# Side-chain requirements for a minibinder to a Bacillus NUDIX hydrolase

The site on this Bacillus NUDIX hydrolase poses a mixed chemical problem: a binder must cover exposed aliphatic and aromatic side chains while satisfying the charges and backbone groups beside them. Each design below mutated the best design so far and was compared with it. All structures and effects were computed, not measured.

Target sequence: MDYVTGLRKIVGHHPLILVGAVVIVMDKENRILLQKRKEPKELWGIPGGLMELGESIENTAKREVYEETGLLVEELALFNVFSGESYYRKLENKDEFYAITVVYSSTKFKGKLEISDDESLHLHFYNIDNLPEDMLITHRNILYDFLKKTKGLVVWFEHY

Starting binder, 76 residues: GAEEVRSRYDEFVSLAKLLKQPEKLTEEEIDEAVRRAKEAIDEALALARADPSISQDDRAIIQFDLLFLLERFRGR

Structure prediction before any mutation:
């Protein structure tokens, strides 16, 4: 029984603070691996998932990418940590949490893309100039921040 | 080519400037500006994708501007 499932038996739907990792997997053609998930709302997002008890966040990142995509990520570069109000989620089963999202990037991986869990609908390496519109907003923002800081991309409309 | 992409992108920028202060616009003016901005940026992106002289980074910039416009004015 995973950590969150066990904790929910004790606390019910009470809002939690949970830690997860995602990995921006980028290939030599400047494409980014995205995963279309059944929940929420069949949206595209960056592969990753929640930390288990006793697991390092680096191992969370590698484990979740392997489980969801079949790829073995060989090197991780820490990019950033995201948190706060916009990382709140309420699941269809009424469970609530605020995610602390540790973001890694990697350009070194091996293996072949394979959907091997029940949550994944599709896997695809997207060109950065042709990302899907039906993307989880927090992950789209993470990708933009990554491209801004690593490639100097600056859009007109972002100013707030 | 690149001139046409720039022309459509410049039209988007002009409309986006108006949309940064939507409180100064009527609902009809906002709807029209959003429609025109979306049309301009959609065309700029399509032309940029078809033109190999436009860099991938420039196409990504145009695409992110489209995505931010759609999110900012979701429901219009």

Mutations always refer to the binder, and residues numbered above 76 belong to the target.

## Helix 3 and the D129 loop

The first design changed R to N at position 49 and F to Y at 64. R49 had hydrogen-bonded to target D129 and N130, and F64 had rested against L131, R140, Y144 and L147. The variant was expected to bind far less tightly. It had no reliable pose, but asparagine may have been too short, or the hydroxyl unwelcome in a largely nonpolar pocket.

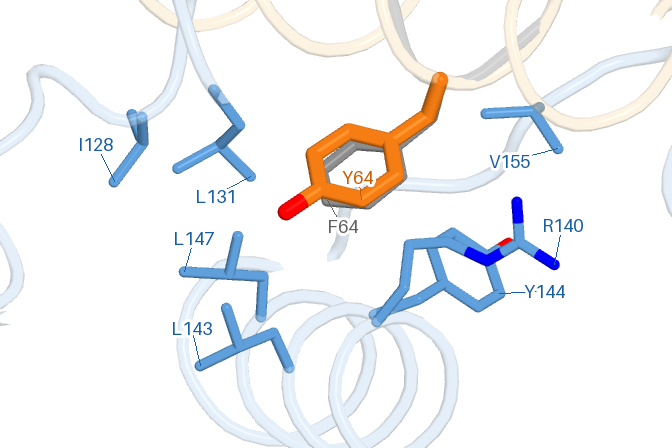
F64Y overlaid on the earlier pose near L131, Y144 and L147, with the old side chain gray, the new one orange and target residues blue. Dashes in these pictures mark polar contacts in a single prediction; the description keeps to bonds found in a majority of the models.

Next came Q to H at position 56 and L to E at 70. Q56 had hydrogen-bonded to target N30 and touched I128 and D129, while L70 grazed E133. This form was predicted to grip less tightly. H56 bonded to D129 instead, and E70 found no lasting partner. Binder E71 gained a salt bridge to R140, but L67 lost its backbone bond there. Losing the contacts with target N30 and I128 may have mattered.

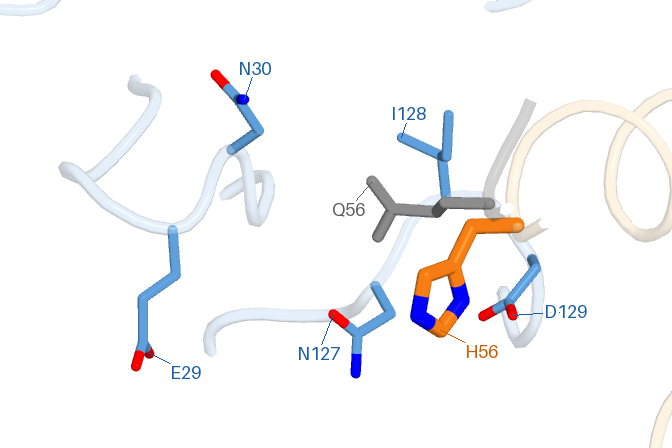
Q56H beside target N30, I128 and D129.

Another design combined I to S at position 61 with Q to V at 63. I61 had lain against L153 and V155, and Q63 had hydrogen-bonded to the backbone of I128, N130 and L131. The predicted effect was strongly detrimental, and the pose was uncertain. Valine cannot make those bonds, and serine offers little nonpolar surface, so either could have been responsible.

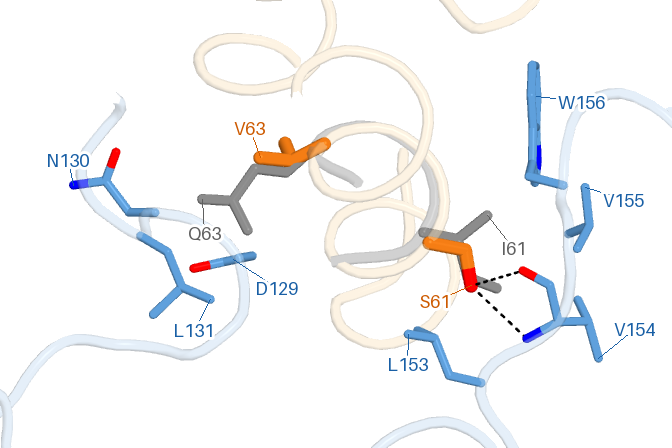
Q63V and I61S with target N130, L131, L153 and V155.

A to R at position 60 was paired with R to A at 74. A60 had sat against I128 and D129, whereas R74 only brushed I137. Modelled binding deteriorated sharply. No dependable pose emerged, though arginine plausibly overfilled the space at 60.

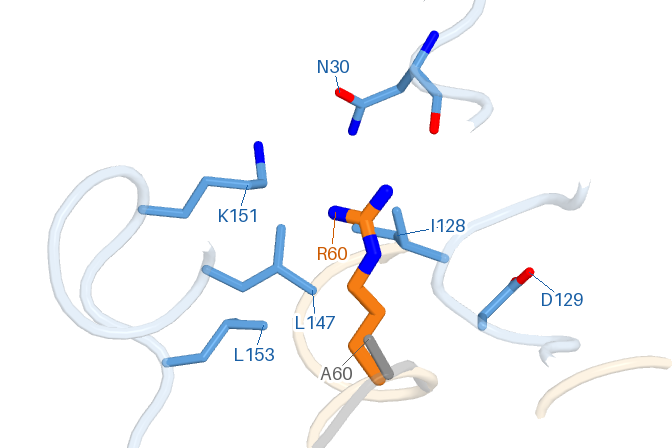
A60R overlaid on the earlier pose near target I128, D129 and L153.

The following design changed Y to F at position 9, F to M at 12 and L to E at 70. F12 had contacted F157, while Y9 and L70 skimmed W156 and E133, respectively. Together the mutations greatly weakened predicted binding and left the pose unresolved. Loss of an aromatic contact, or an acid placed near E133, may have contributed.

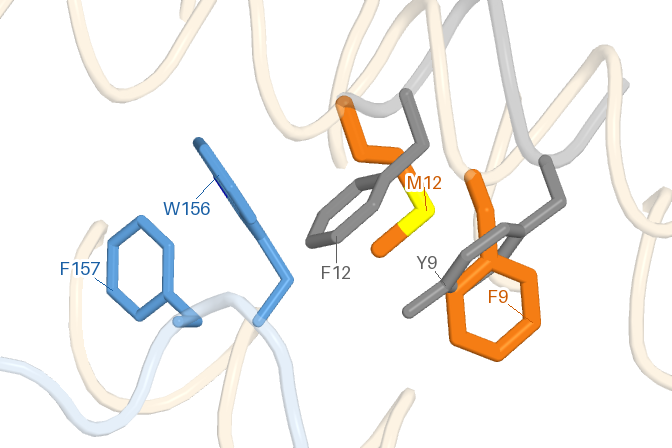
Y9F and F12M overlaid on the earlier pose near target W156 and F157.

R to K at position 49 and R to Q at 59 replaced the hydrogen-bond donor to D129 and N130 and the salt-bridge partner of D129. The variant was expected to bind much less tightly, and could not be placed with confidence. Lysine kept the charge but has fewer donor groups, and glutamine is neutral, suggesting that this acidic loop suited arginine. The starting binder remained the best design so far.

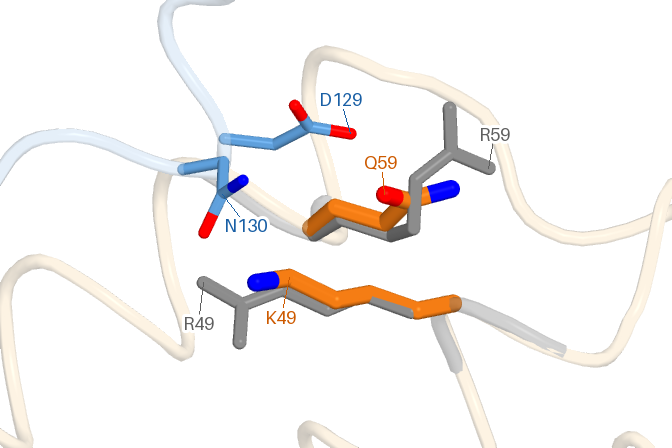
R49K and R59Q overlaid on the earlier pose near target D129 and N130.

## The surfaces around E133 and F157

L to F at position 67 came with R to Y at 72. L67 had touched E133 and bonded through its backbone to R140, and R72 had lain against F157. This form was predicted to grip more tightly, and both mutations were kept. F67 contacted L131, E133 and R140, Y72 reached both F157 and Y160, and binder K20 met W156 and Y160. The rings probably covered more nonpolar surface.

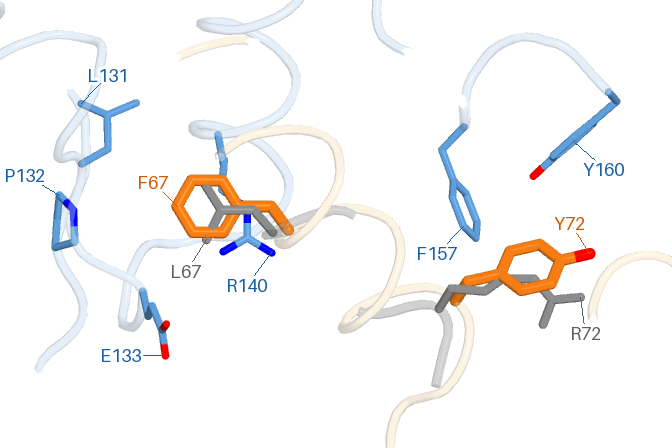
L67F and R72Y with target L131, R140, F157 and Y160.

I to K at position 61 and F to Q at 67 altered the contacts with L153 and V155 and with L131, E133 and R140. The computed effect was severely detrimental. No trustworthy pose was found, but polar groups presumably made poor partners for the target's leucines and valine.

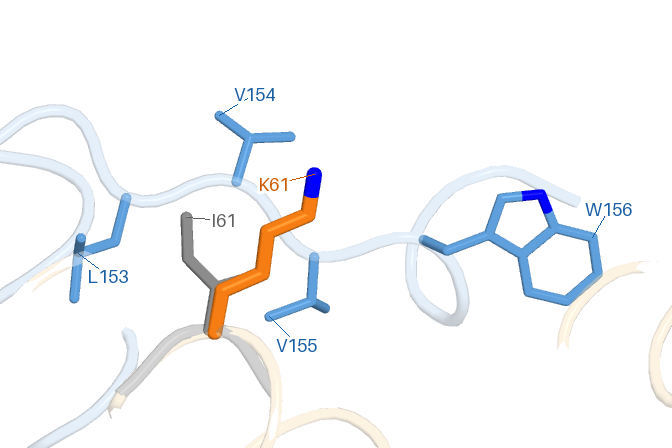
I61K overlaid on the earlier pose near target L153 and V155.

The next design changed I to L at position 30, I to V at 61 and D to E at 65. Binder I30 had no stable target contact, I61 met L153 and V155, and D65 hydrogen-bonded to the backbone of W156 and F157. Predicted binding deteriorated. V61 kept its partners and added W156, but E65 bonded to Y144 instead, and the binder shifted, breaking helix 1 contacts with W156 and F157. Glutamate was possibly too long for the backbone bonds.

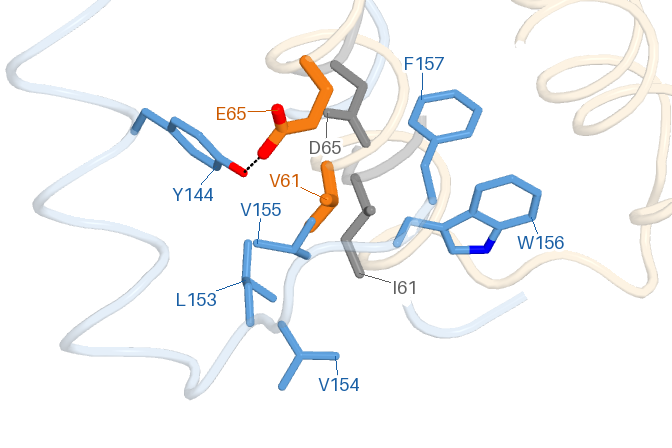
D65E and I61V with target Y144, V155, W156 and F157.

R to Y at position 49 and F to Y at 67 replaced the donor to D129 and N130 and the ring on L131, E133 and R140. The pair weakened modelled binding. Y49 made only glancing contact, and Y67 no longer reached L131. Either the missing hydrogen bonds or the lost nonpolar contact could explain this.

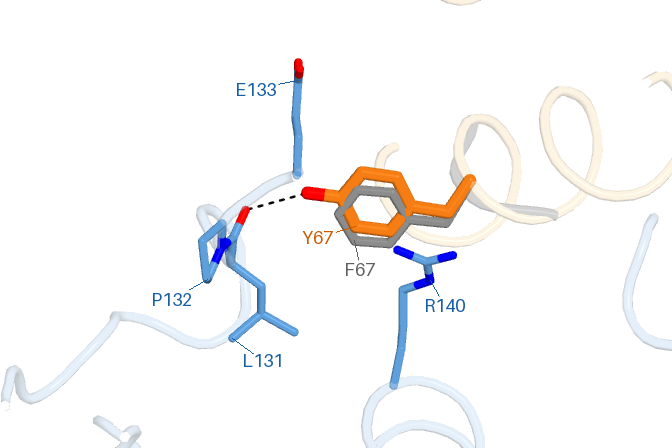
F67Y beside target L131, E133 and R140.

I to V at position 61, against L153 and V155, was then combined with L to R at 66, which had scarcely met E133. The variant was expected to bind more tightly and became the best design so far. V61 retained both partners and added V154, while R66 formed a salt bridge with E133. That charge pair was a likely contributor, although neither mutation was tested alone.

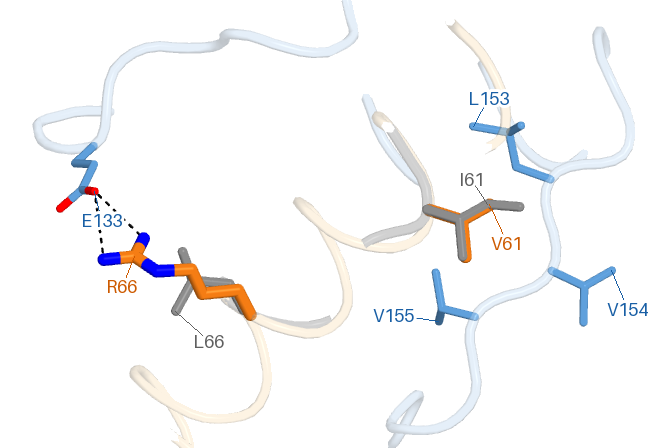
I61V and L66R with target E133, L153, V154 and V155.

## The L153 patch and its flanks

K to R at position 20, against W156, accompanied A to Y at 60, against I128 and D129. This form was predicted to grip far less tightly. R20 added Y160, but Y60 lay on Y144, L147 and L153, while binder V61 lost L153 and F64 lost L147. The large ring apparently displaced its neighbors.

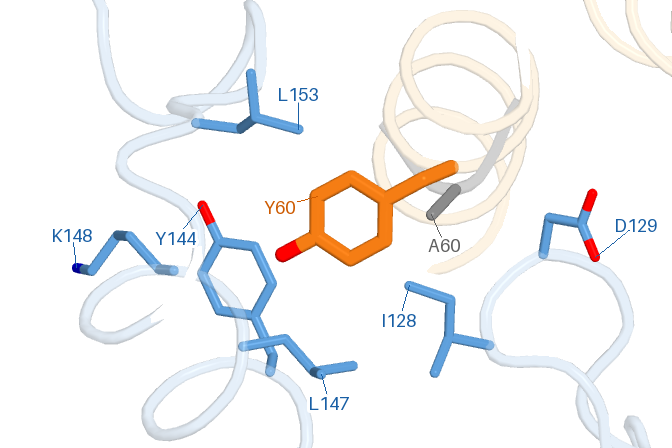
A60Y among target Y144, L147 and L153.

K to E at position 17 and A to Q at 60 changed residues touching W156 and the I128–D129 pair, respectively. The predicted effect was highly detrimental, with no credible pose. Crowding at 60 again seemed plausible, though the charge reversal could not be excluded.

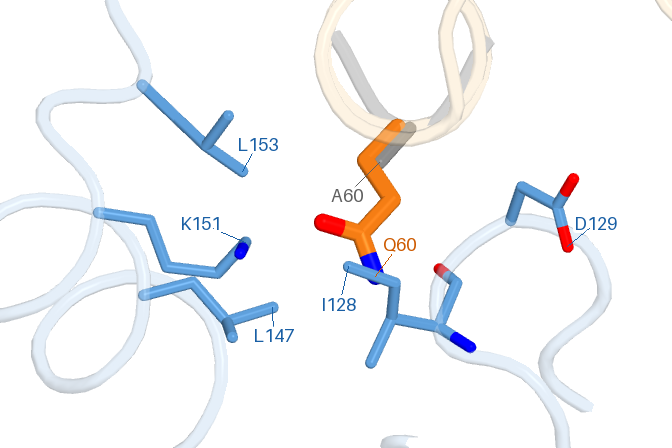
A60Q overlaid on the earlier pose near target I128, D129 and L153.

F to L at position 67 and Y to F at 72 altered the rings on L131, E133 and R140 and on F157. Computed binding deteriorated. L67 missed L131, consistent with phenylalanine fitting there better. F72 still met F157, so the contacts did not show what the hydroxyl contributed.

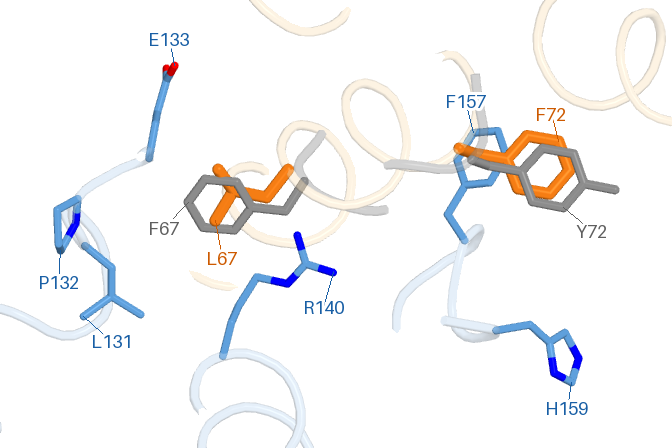
F67L and Y72F with target L131, R140 and F157.

A further design changed A to V at position 60, L to F at 69 and E to D at 71. The old residues had touched I128 and D129, F157, and I137, respectively. The combination strengthened predicted binding and was carried forward. V60 added L153, F69 stayed on F157, D71 formed a salt bridge with R140, and binder F64 gained V155. Valine may have filled space that longer residues overran, but credit could not be divided among the three.

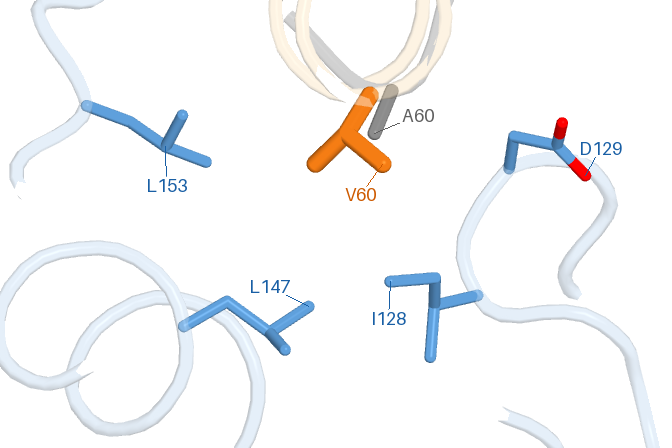
A60V beside target I128, D129 and L153.

K to V at position 20 was paired with V to W at 61. K20 had leaned on Y160 and bonded to it through the backbone, and V61 had contacted L153 and V155. The variant was expected to bind far less tightly. V20 lost touch with the target, and W61 spread toward Y144 and K148. Binder D57 lost its salt bridge to K151, and V13 and K17 left W156, suggesting that tryptophan was too bulky.

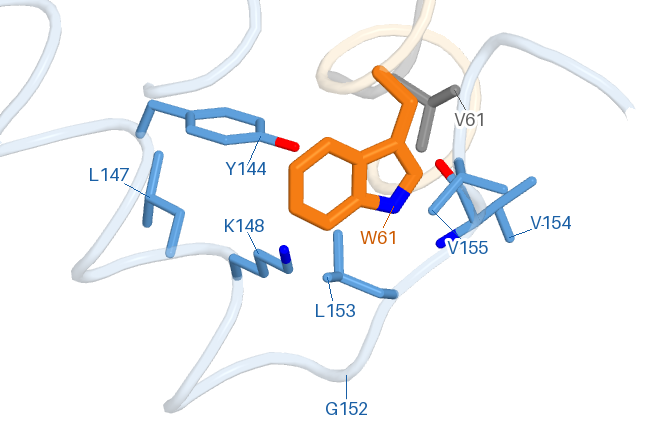
V61W among target Y144, K148, L153 and V154.

F to Y at position 67, F to D at 69 and Y to D at 72 changed rings lying on L131 and R140, on F157, and on F157 and Y160. This form was predicted to grip much less tightly. Y67 again missed L131, neither aspartate held a contact, and the binder shifted. Short acids were probably unable to cover the target's aromatic rings.

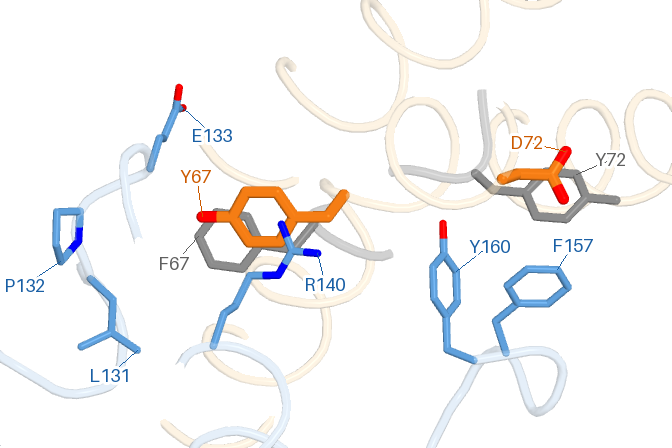
F67Y and Y72D with target L131, R140, F157 and Y160.

## What the site favored

The best design overall carried V60, V61, R66, F67, F69, D71 and Y72. Its interface was confidently modelled, and it was predicted to bind far better than the starting binder.

Final sequence: GAEEVRSRYDEFVSLAKLLKQPEKLTEEEIDEAVRRAKEAIDEALALARADPSISQDDRVVIQFDRFFFLDYFRGR

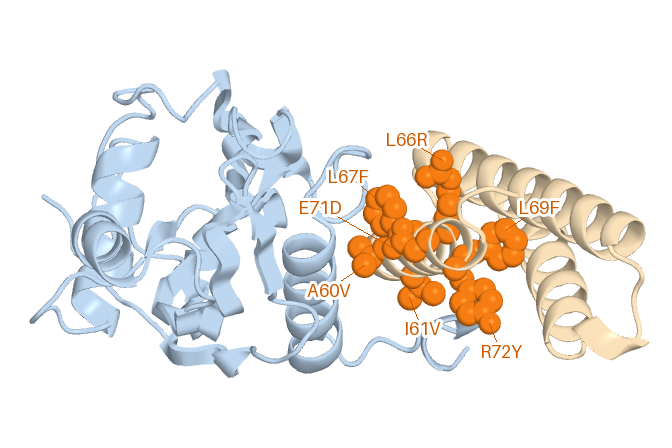
The final complex, with the target pale blue, the binder pale orange and side chains differing from the start as orange spheres.

Because mutations came in groups, each preference was an inference. The predictions favored an interface carried by helix 3, with compact nonpolar residues at binder positions 60 and 61 near L153, phenylalanine at 64 and 67 on L131, and aromatic rings at 68, 69 and 72 around F157. Helix 1 residues 13, 16 and 17 covered W156, and K20 met Y160.

Around this core, they favored binder R49 and R59 at D129, Q56 at target N30, and Q63 and D65 bonding to the target backbone. Binder D57, R66 and D71 supplied opposite charges to K151, E133 and R140. They disfavored long or bulky residues at 60, polar or oversized ones at 61, added hydroxyls at 64 and 67, and acids facing F157 from 69 and 72.